# Recognition of a carrier domain by a nanobody

The starting design is a nanobody that lays its CDR3 loop and part of its framework against a methionine-rich, largely helical surface. The target is a carrier domain-containing protein from Verrucomicrobiales, possibly just one domain of it.

Target sequence: MPQAPITPDSVIELLTSEHILEPQEPIAPDTDLFTLGLDSMAMMQLLLQIEERFRLSVSPAEMTRDRFATAGALASFLGEKRRLAA

Starting design: EVQLVESGGGLVQPGGSLTLSCAASGFDFSDTDVAWYRQAPGKKRELVAGIEVDGSLKYMDSVKGRFTISRDNAKNSVYLQMNSLRAEDTAVYYCATFQEVLVSPGLETFFLLWGQGTLVTVSS

In silico complex, binder last:
Amino acid sequence: MPQAPITPDSVIELLTSEHILEPQEPIAPDTDLFTLGLDSMAMMQLLLQIEERFRLSVSPAEMTRDRFATAGALASFLGEKRRLAA
Amino acid sequence: EVQLVESGGGLVQPGGSLTLSCAASGFDFSDTDVAWYRQAPGKKRELVAGIEVDGSLKYMDSVKGRFTISRDNAKNSVYLQMNSLRAEDTAVYYCATFQEVLVSPGLETFFLLWGQGTLVTVSS
Repeated sequence: MPQAPITPDSVIELLTSEHILEPQEPIAPDTDLFTLGLDSMAMMQLLLQIEERFRLSVSPAEMTRDRFATAGALASFLGEKRRLAA
Repeated sequence: EVQLVESGGGLVQPGGSLTLSCAASGFDFSDTDVAWYRQAPGKKRELVAGIEVDGSLKYMDSVKGRFTISRDNAKNSVYLQMNSLRAEDTAVYYCATFQEVLVSPGLETFFLLWGQGTLVTVSS
């Protein structure tokens, strides 16, 4: 299967289509995800969907709050991780 | 070894009951949020129930009133009591744990670990 693109929009689509977050307004690339309700259960679901959709394994040492704070930051982190794995 | 081990899965008829167990080794469950997820054939893994460090509980709508999550810190374990089981509850059930960890001032990371899964089959 072709690899899914990793962009702020694809991260936003993942967050909403998988019901990880239920925002009243569209999420922007710089929207603070923790303020929108990215709690521990949402984080677990998000990591699961990242592995399923982007086929990337994210280790605990890589999981920093800054990297998960916005769709833009997360897309940048995952894109770099995919590039380095190549 | 740091791991989570699920047990208690099996074959059960509709309307039956099962108790799933999740035992942690190599670390202390009392400081973590714990959740049960399930994955049915051809479907994505979904949250079933969660219990947070502060005692807060979460359940997916379809299991409310039928499933109960509980924690026994003395046994370093979390349980999922499943009652009134239905065919649609058939899945591999996974235990997962999550903790935010402060590595140094200004640097927060996360601890996340999944178990291997235990199969629950509900079939007439």

Residues are numbered sequentially along each chain, not by an antibody convention. All structures and binding effects here are computed, not measured.

The binder's Phe98, Phe110 and Leu112 cover a nonpolar patch that includes target Met43, Met44 and Met63, while the CDR3 backbone hydrogen-bonds to the backbone of target Met63 and Arg65. Around this core, binder Lys44, Lys58 and Glu100 form salt bridges with target Glu18, Asp39 and Arg65, respectively. Each candidate mutates the best design so far.

## L107G + F110I

In CDR3, Leu107 rests on target Thr64, and Phe110 lies against target Phe34, Met43, Met63 and Arg65. Compared with the starting design, L107G + F110I produces looser predicted binding. No reliable placement emerges, but losing the aromatic ring or adding a flexible glycine could be responsible.

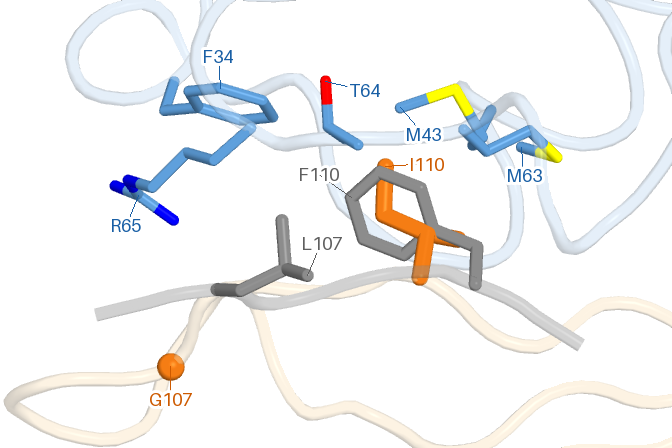
F110I and L107G near target Phe34, Met63 and Thr64, with old side chains gray, new ones orange and target residues blue. In every panel, a dashed line is a polar contact in that particular model; the discussion ignores those that don't recur across predictions.

## G50I + F110M + L112F

Binder Gly50, in CDR2, grazes target Met41. Binder Phe110 and Leu112 share target Met63, with Leu112 also reaching target Met44 and Leu47. Basically, G50I + F110M + L112F pushes predicted binding downward. The modelled complex is too uncertain to show why.

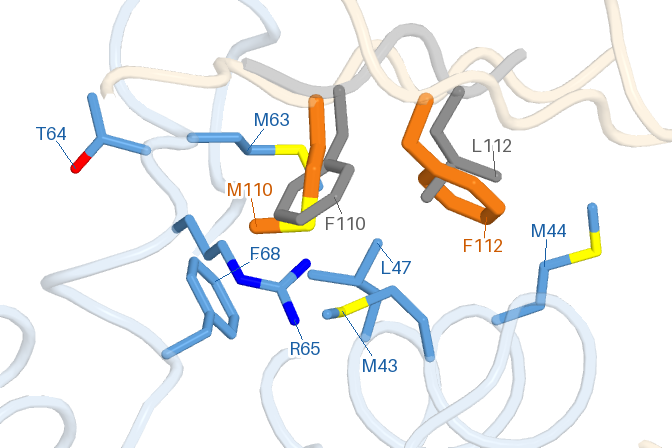
F110M and L112F near target Met43, Met44, Leu47 and Met63.

## D33R + I51L + A96V

Asp33 in CDR1 hydrogen-bonds to target Ser40, binder Ile51 skims target Met41, and binder Ala96 meets target Met44. The likely effect of D33R + I51L + A96V is that binding gets weaker. The new contacts are unresolved, though a long, positive arginine may be a poor substitute for a short hydrogen-bond acceptor.

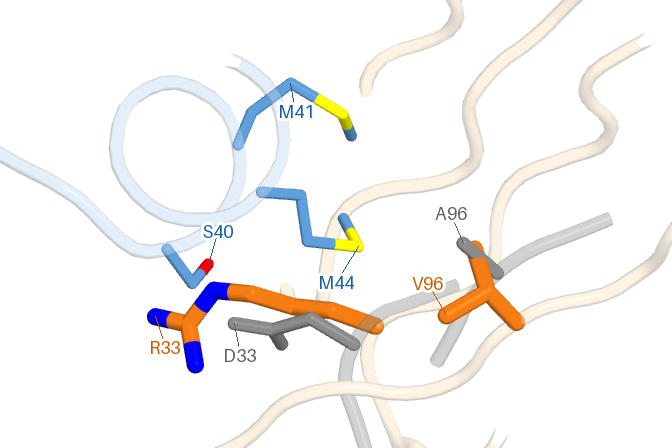
D33R and A96V near target Ser40, Met41 and Met44.

## G50A

Binder Gly50, in marginal contact with target Met41, now changes alone. On the computed evidence, G50A is a loss for binding. There is no dependable structure, but since both alanine and the earlier isoleucine accompany losses, the position may lack room for a side chain or need glycine's backbone freedom.

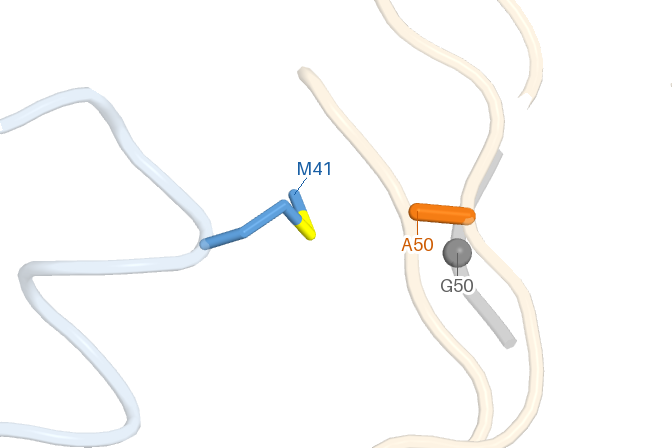
G50A beside target Met41.

## D33N + F98H + T109L

Binder Asp33 bonds to target Ser40. In CDR3, Phe98 covers target Ser40, Met43 and Met44, and Thr109 touches target Thr64. Against the starting design, D33N + F98H + T109L produces far looser predicted binding. The binder cannot be placed with confidence. A polar histidine among methionines is one plausible cost.

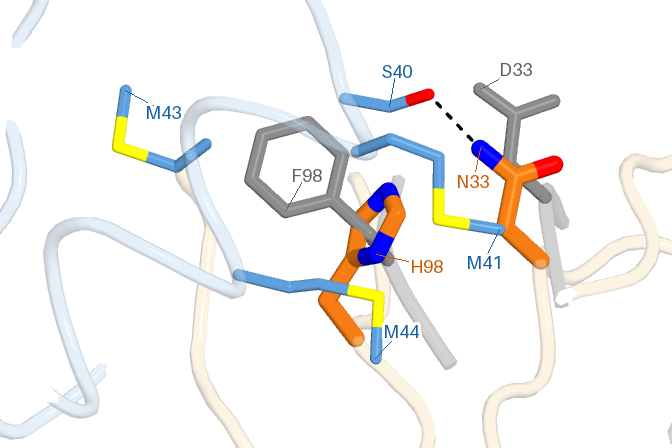
F98H and D33N near target Ser40, Met43 and Met44.

## T109R + L112Y

Binder Thr109 sits on target Thr64, and binder Leu112 on target Met44, Leu47 and Met63. In essence, T109R + L112Y pushes predicted binding upward, and both mutations are carried forward.

Both new residues keep those contacts. Arg109 adds a hydrogen bond to the backbone of target Ala61, while Tyr112 reaches target Ser59 and Pro60 and bonds to the backbone of target Val58. Longer side chains with polar tips appear to exploit available main-chain groups, outweighing losses elsewhere, such as binder Arg45's hydrogen bond to target Gln45.

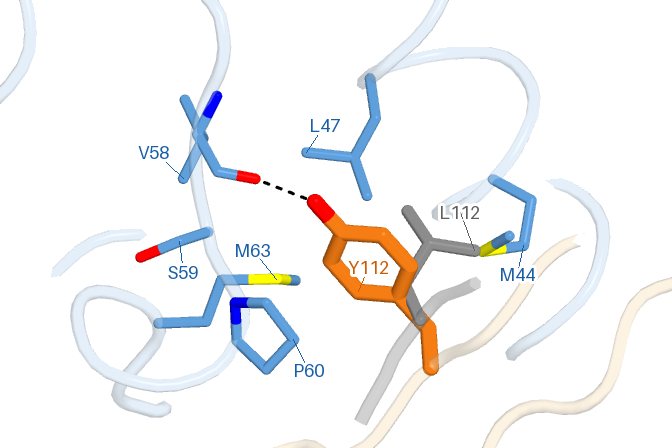
L112Y among target Met44, Leu47, Val58, Pro60 and Met63.

## E108D + Y112L

In the current model, Glu108 in CDR3 only brushes target Met63, Thr64 and Arg65, while binder Tyr112 stretches from target Met44 to Val58. The expected effect of E108D + Y112L is weaker binding. Asp108 remains peripheral, and Leu112 retains only target Met44 and Leu47. The lost reach and hydrogen bond of tyrosine are the likelier cause, although the mutations are not separated.

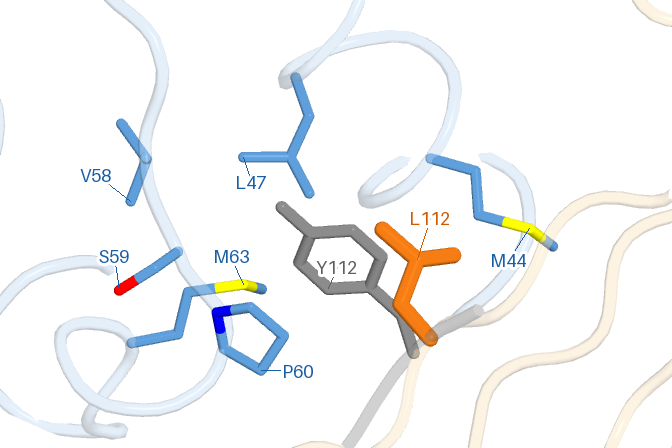
Y112L near target Met44, Leu47, Val58 and Pro60.

## E52Y

Glu52 in CDR2 lies close to target Asp39, which is also negatively charged. As modelled, E52Y is a gain for binding, and it is kept. Tyr52 hydrogen-bonds to target Asp39 and leans against both it and target Met41. This single mutation probably relieves repulsion while supplying a donor for the carboxylate and a ring for the methionine.

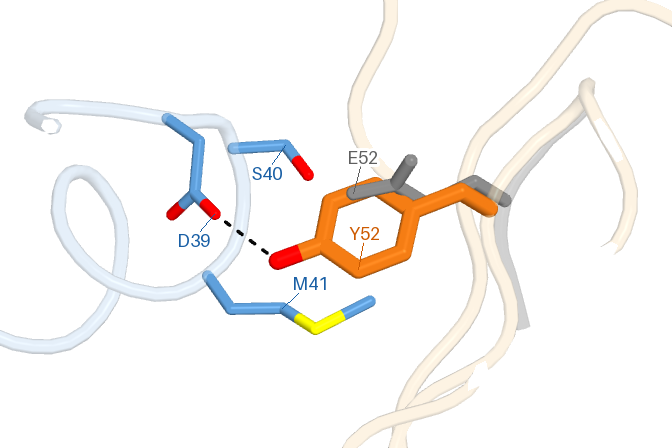
E52Y beside target Asp39, Ser40 and Met41.

## T32S + V34M + F98L

In CDR1, Thr32 has no lasting target contact and Val34 grazes target Met41. Binder Phe98 covers target Ser40, Met43 and Met44. Compared with the best design so far, T32S + V34M + F98L produces tighter predicted binding, and all three are retained. The contacts are essentially unchanged and do not explain the gain. Leucine may fit the methionines better, or the CDR1 changes may act within the binder.

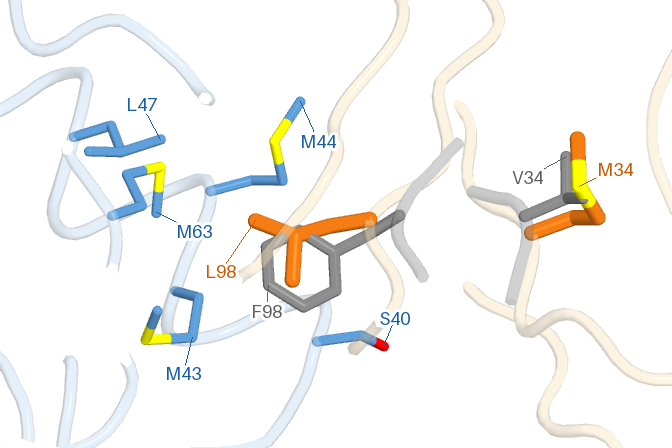
F98L and V34M, with target Ser40, Met43 and Met44.

## V101L

Val101 in CDR3 makes no persistent contact with the target. Basically, V101L moves predicted binding neither up nor down, and valine stays. Leucine is equally uninvolved, which fits a conservative change outside the interface.

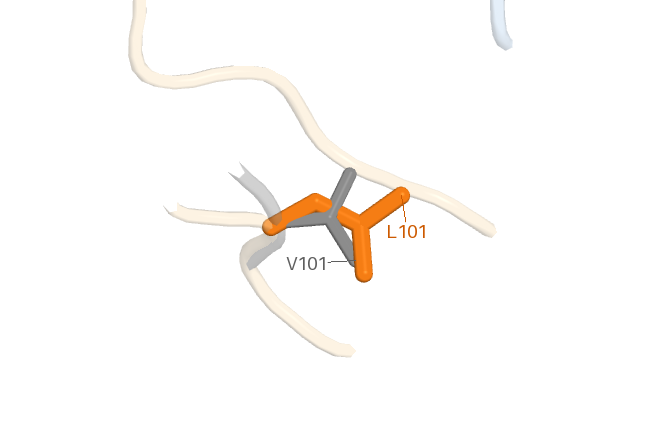
V101L, with no target residue near enough to be drawn.

## D33L + Y52W + Y112R

Binder Asp33, Tyr52 and Tyr112 hydrogen-bond to the target at Ser40, Asp39 and the Val58 backbone, respectively. The likely effect of D33L + Y52W + Y112R is that binding gets much weaker.

The replacements still touch the target, but those hydrogen bonds vanish, as do binder Tyr37's bond to the target Met41 backbone and binder Lys44's salt bridge. Arg112 gains a salt bridge with target Glu51, apparently too little compensation.

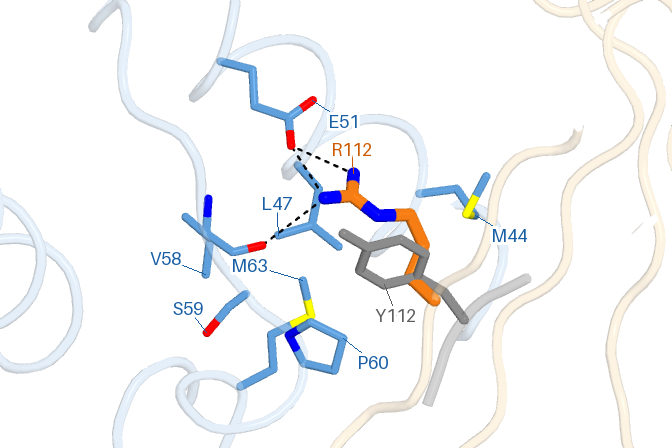
Y112R near target Met44, Leu47, Glu51 and Val58.

## L98I + E108R + Y112M

Binder Leu98 rests on target Ser40, Met43 and Met44, while binder Glu108 and Tyr112 bond to the target backbone at Arg65 and Val58, respectively. By prediction, L98I + E108R + Y112M is a large loss for binding.

Ile98 keeps the same partners. Arg108 preserves the backbone bond but puts a positive charge beside target Arg65, and Met112 loses target Val58, Pro60 and Met63. Repulsion and reduced contact plausibly add together.

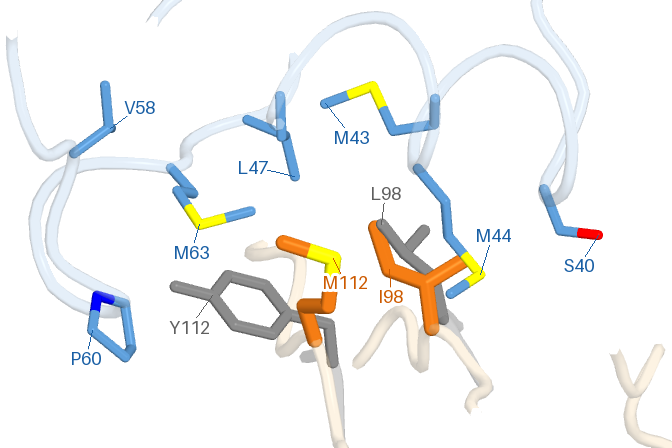
L98I and Y112M near target Met43, Met44, Val58 and Met63.

## D28N + A96S + P105G

Asp28 in CDR1 and Pro105 in CDR3 have no stable target contact, and binder Ala96 now only skims target Met44. Relative to the best design so far, D28N + A96S + P105G produces tighter predicted binding, and the set is adopted.

The new residues add no contacts themselves. Elsewhere, binder Glu108 gains a salt bridge with target Arg65, and binder Tyr37 loses its bond to the target Met41 backbone. Glycine may let CDR3 settle differently, but no single mutation can be credited.

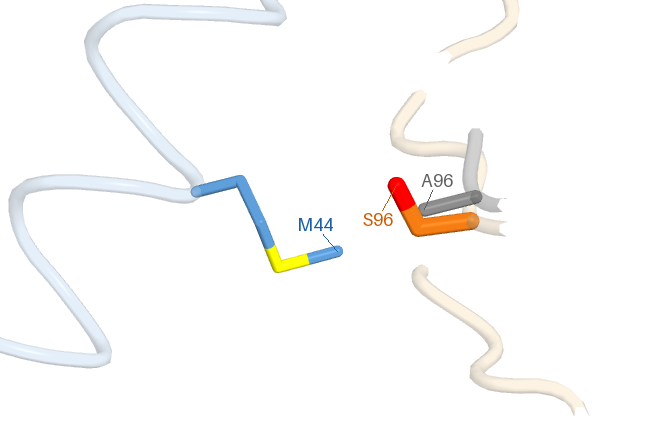
A96S beside target Met44.

## S96A + E108D + R109T

Binder Ser96 lightly touches target Met44, binder Glu108 pairs with target Arg65, and binder Arg109 engages target Ala61 and Thr64. Overall, S96A + E108D + R109T pushes predicted binding downward. Asp108 keeps its backbone bond without the salt bridge, and Thr109 loses the bond to target Ala61. Both side chains may simply be too short.

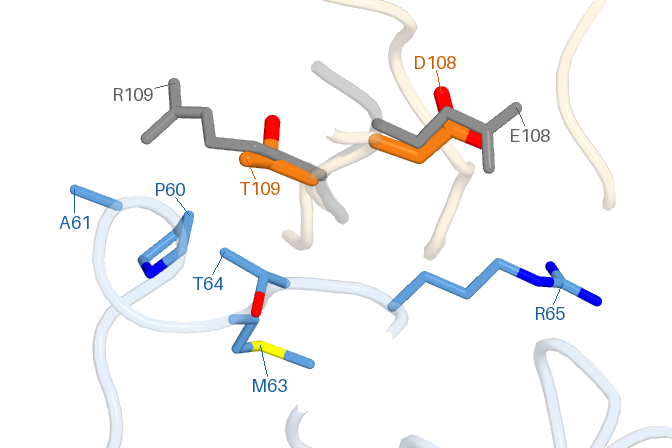
R109T and E108D near target Ala61, Thr64 and Arg65.

## Y52L + K58V + L98S

Binder Tyr52 bonds to target Asp39, Lys58 in CDR2 now only brushes target Met41 and Gln45, and binder Leu98 covers target Ser40, Met43 and Met44. The expected effect of Y52L + K58V + L98S is far weaker binding.

Leu52 retains only target Met41, and Val58 has no steady partner. Ser98 hydrogen-bonds to target Ser40 but gives up target Met43, while binder Asp33, Ala35 and Tyr37 also lose packing. A new polar bond seems unable to offset an underfilled core and the lost link to target Asp39.

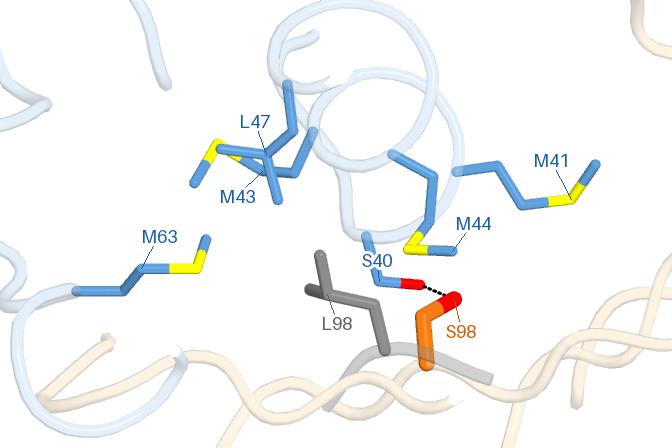
L98S among target Ser40, Met43 and Met44.

## M34N + A35M + E108Y

In CDR1, Met34 grazes target Met41 and Ala35 sits against it. Binder Glu108 forms its salt bridge with target Arg65. As computed, M34N + A35M + E108Y is a loss for binding.

Asn34 stays marginal, Met35 extends to target Met44, and binder Tyr37 regains its hydrogen bond. Tyr108, however, keeps only the backbone bond to target Arg65. The missing charge pair may outweigh the additions, or polar Asn34 may disturb the binder's own packing.

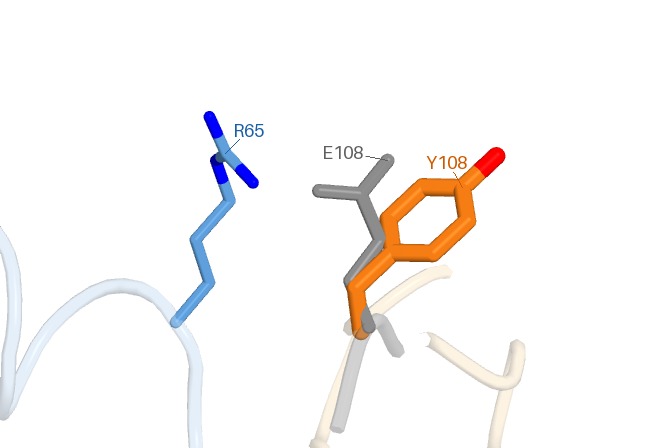
E108Y beside target Arg65.

## The resulting design

The overall best design is: EVQLVESGGGLVQPGGSLTLSCAASGFNFSDSDMAWYRQAPGKKRELVAGIYVDGSLKYMDSVKGRFTISRDNAKNSVYLQMNSLRAEDTAVYYCSTLQEVLVSGGLERFFYLWGQGTLVTVSS

It carries D28N + T32S + V34M + E52Y + A96S + F98L + P105G + T109R + L112Y. It is predicted to bind far better than the starting design, and its interface is modelled with confidence.

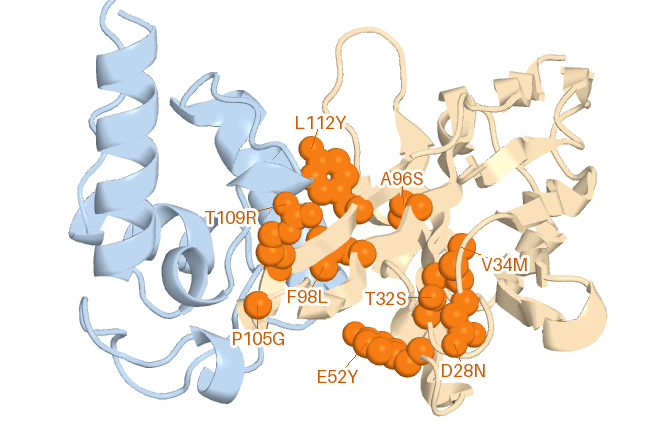
The whole final complex, with the target pale blue, the binder pale orange and side chains that differ from the start as orange spheres.

## What this target wants from a binder

The predictions favor a nonpolar core over the target's Met43, Met44 and Met63, supplied by binder Leu98, Phe110 and Tyr112 and flanked by framework Tyr37 and Trp114. Tyrosine suits binder positions 52 and 112, where a ring can meet methionine while a hydroxyl reaches target Asp39 or the Val58 backbone.

Around the core, they favor polar side chains of matching length and charge: binder Asp33 for target Ser40, binder Glu100 and Glu108 for target Arg65, and binder Arg109 for the target Ala61 backbone.

They argue against like charges beside target Asp39 or Arg65. In the binder, they disfavor enlarging Gly50, making position 98 polar, and replacing Asp33, Phe110 or either new tyrosine. Only the preferences for Gly50 and Tyr52 rest on single mutations. The rest are inferred from combined changes and modelled contacts.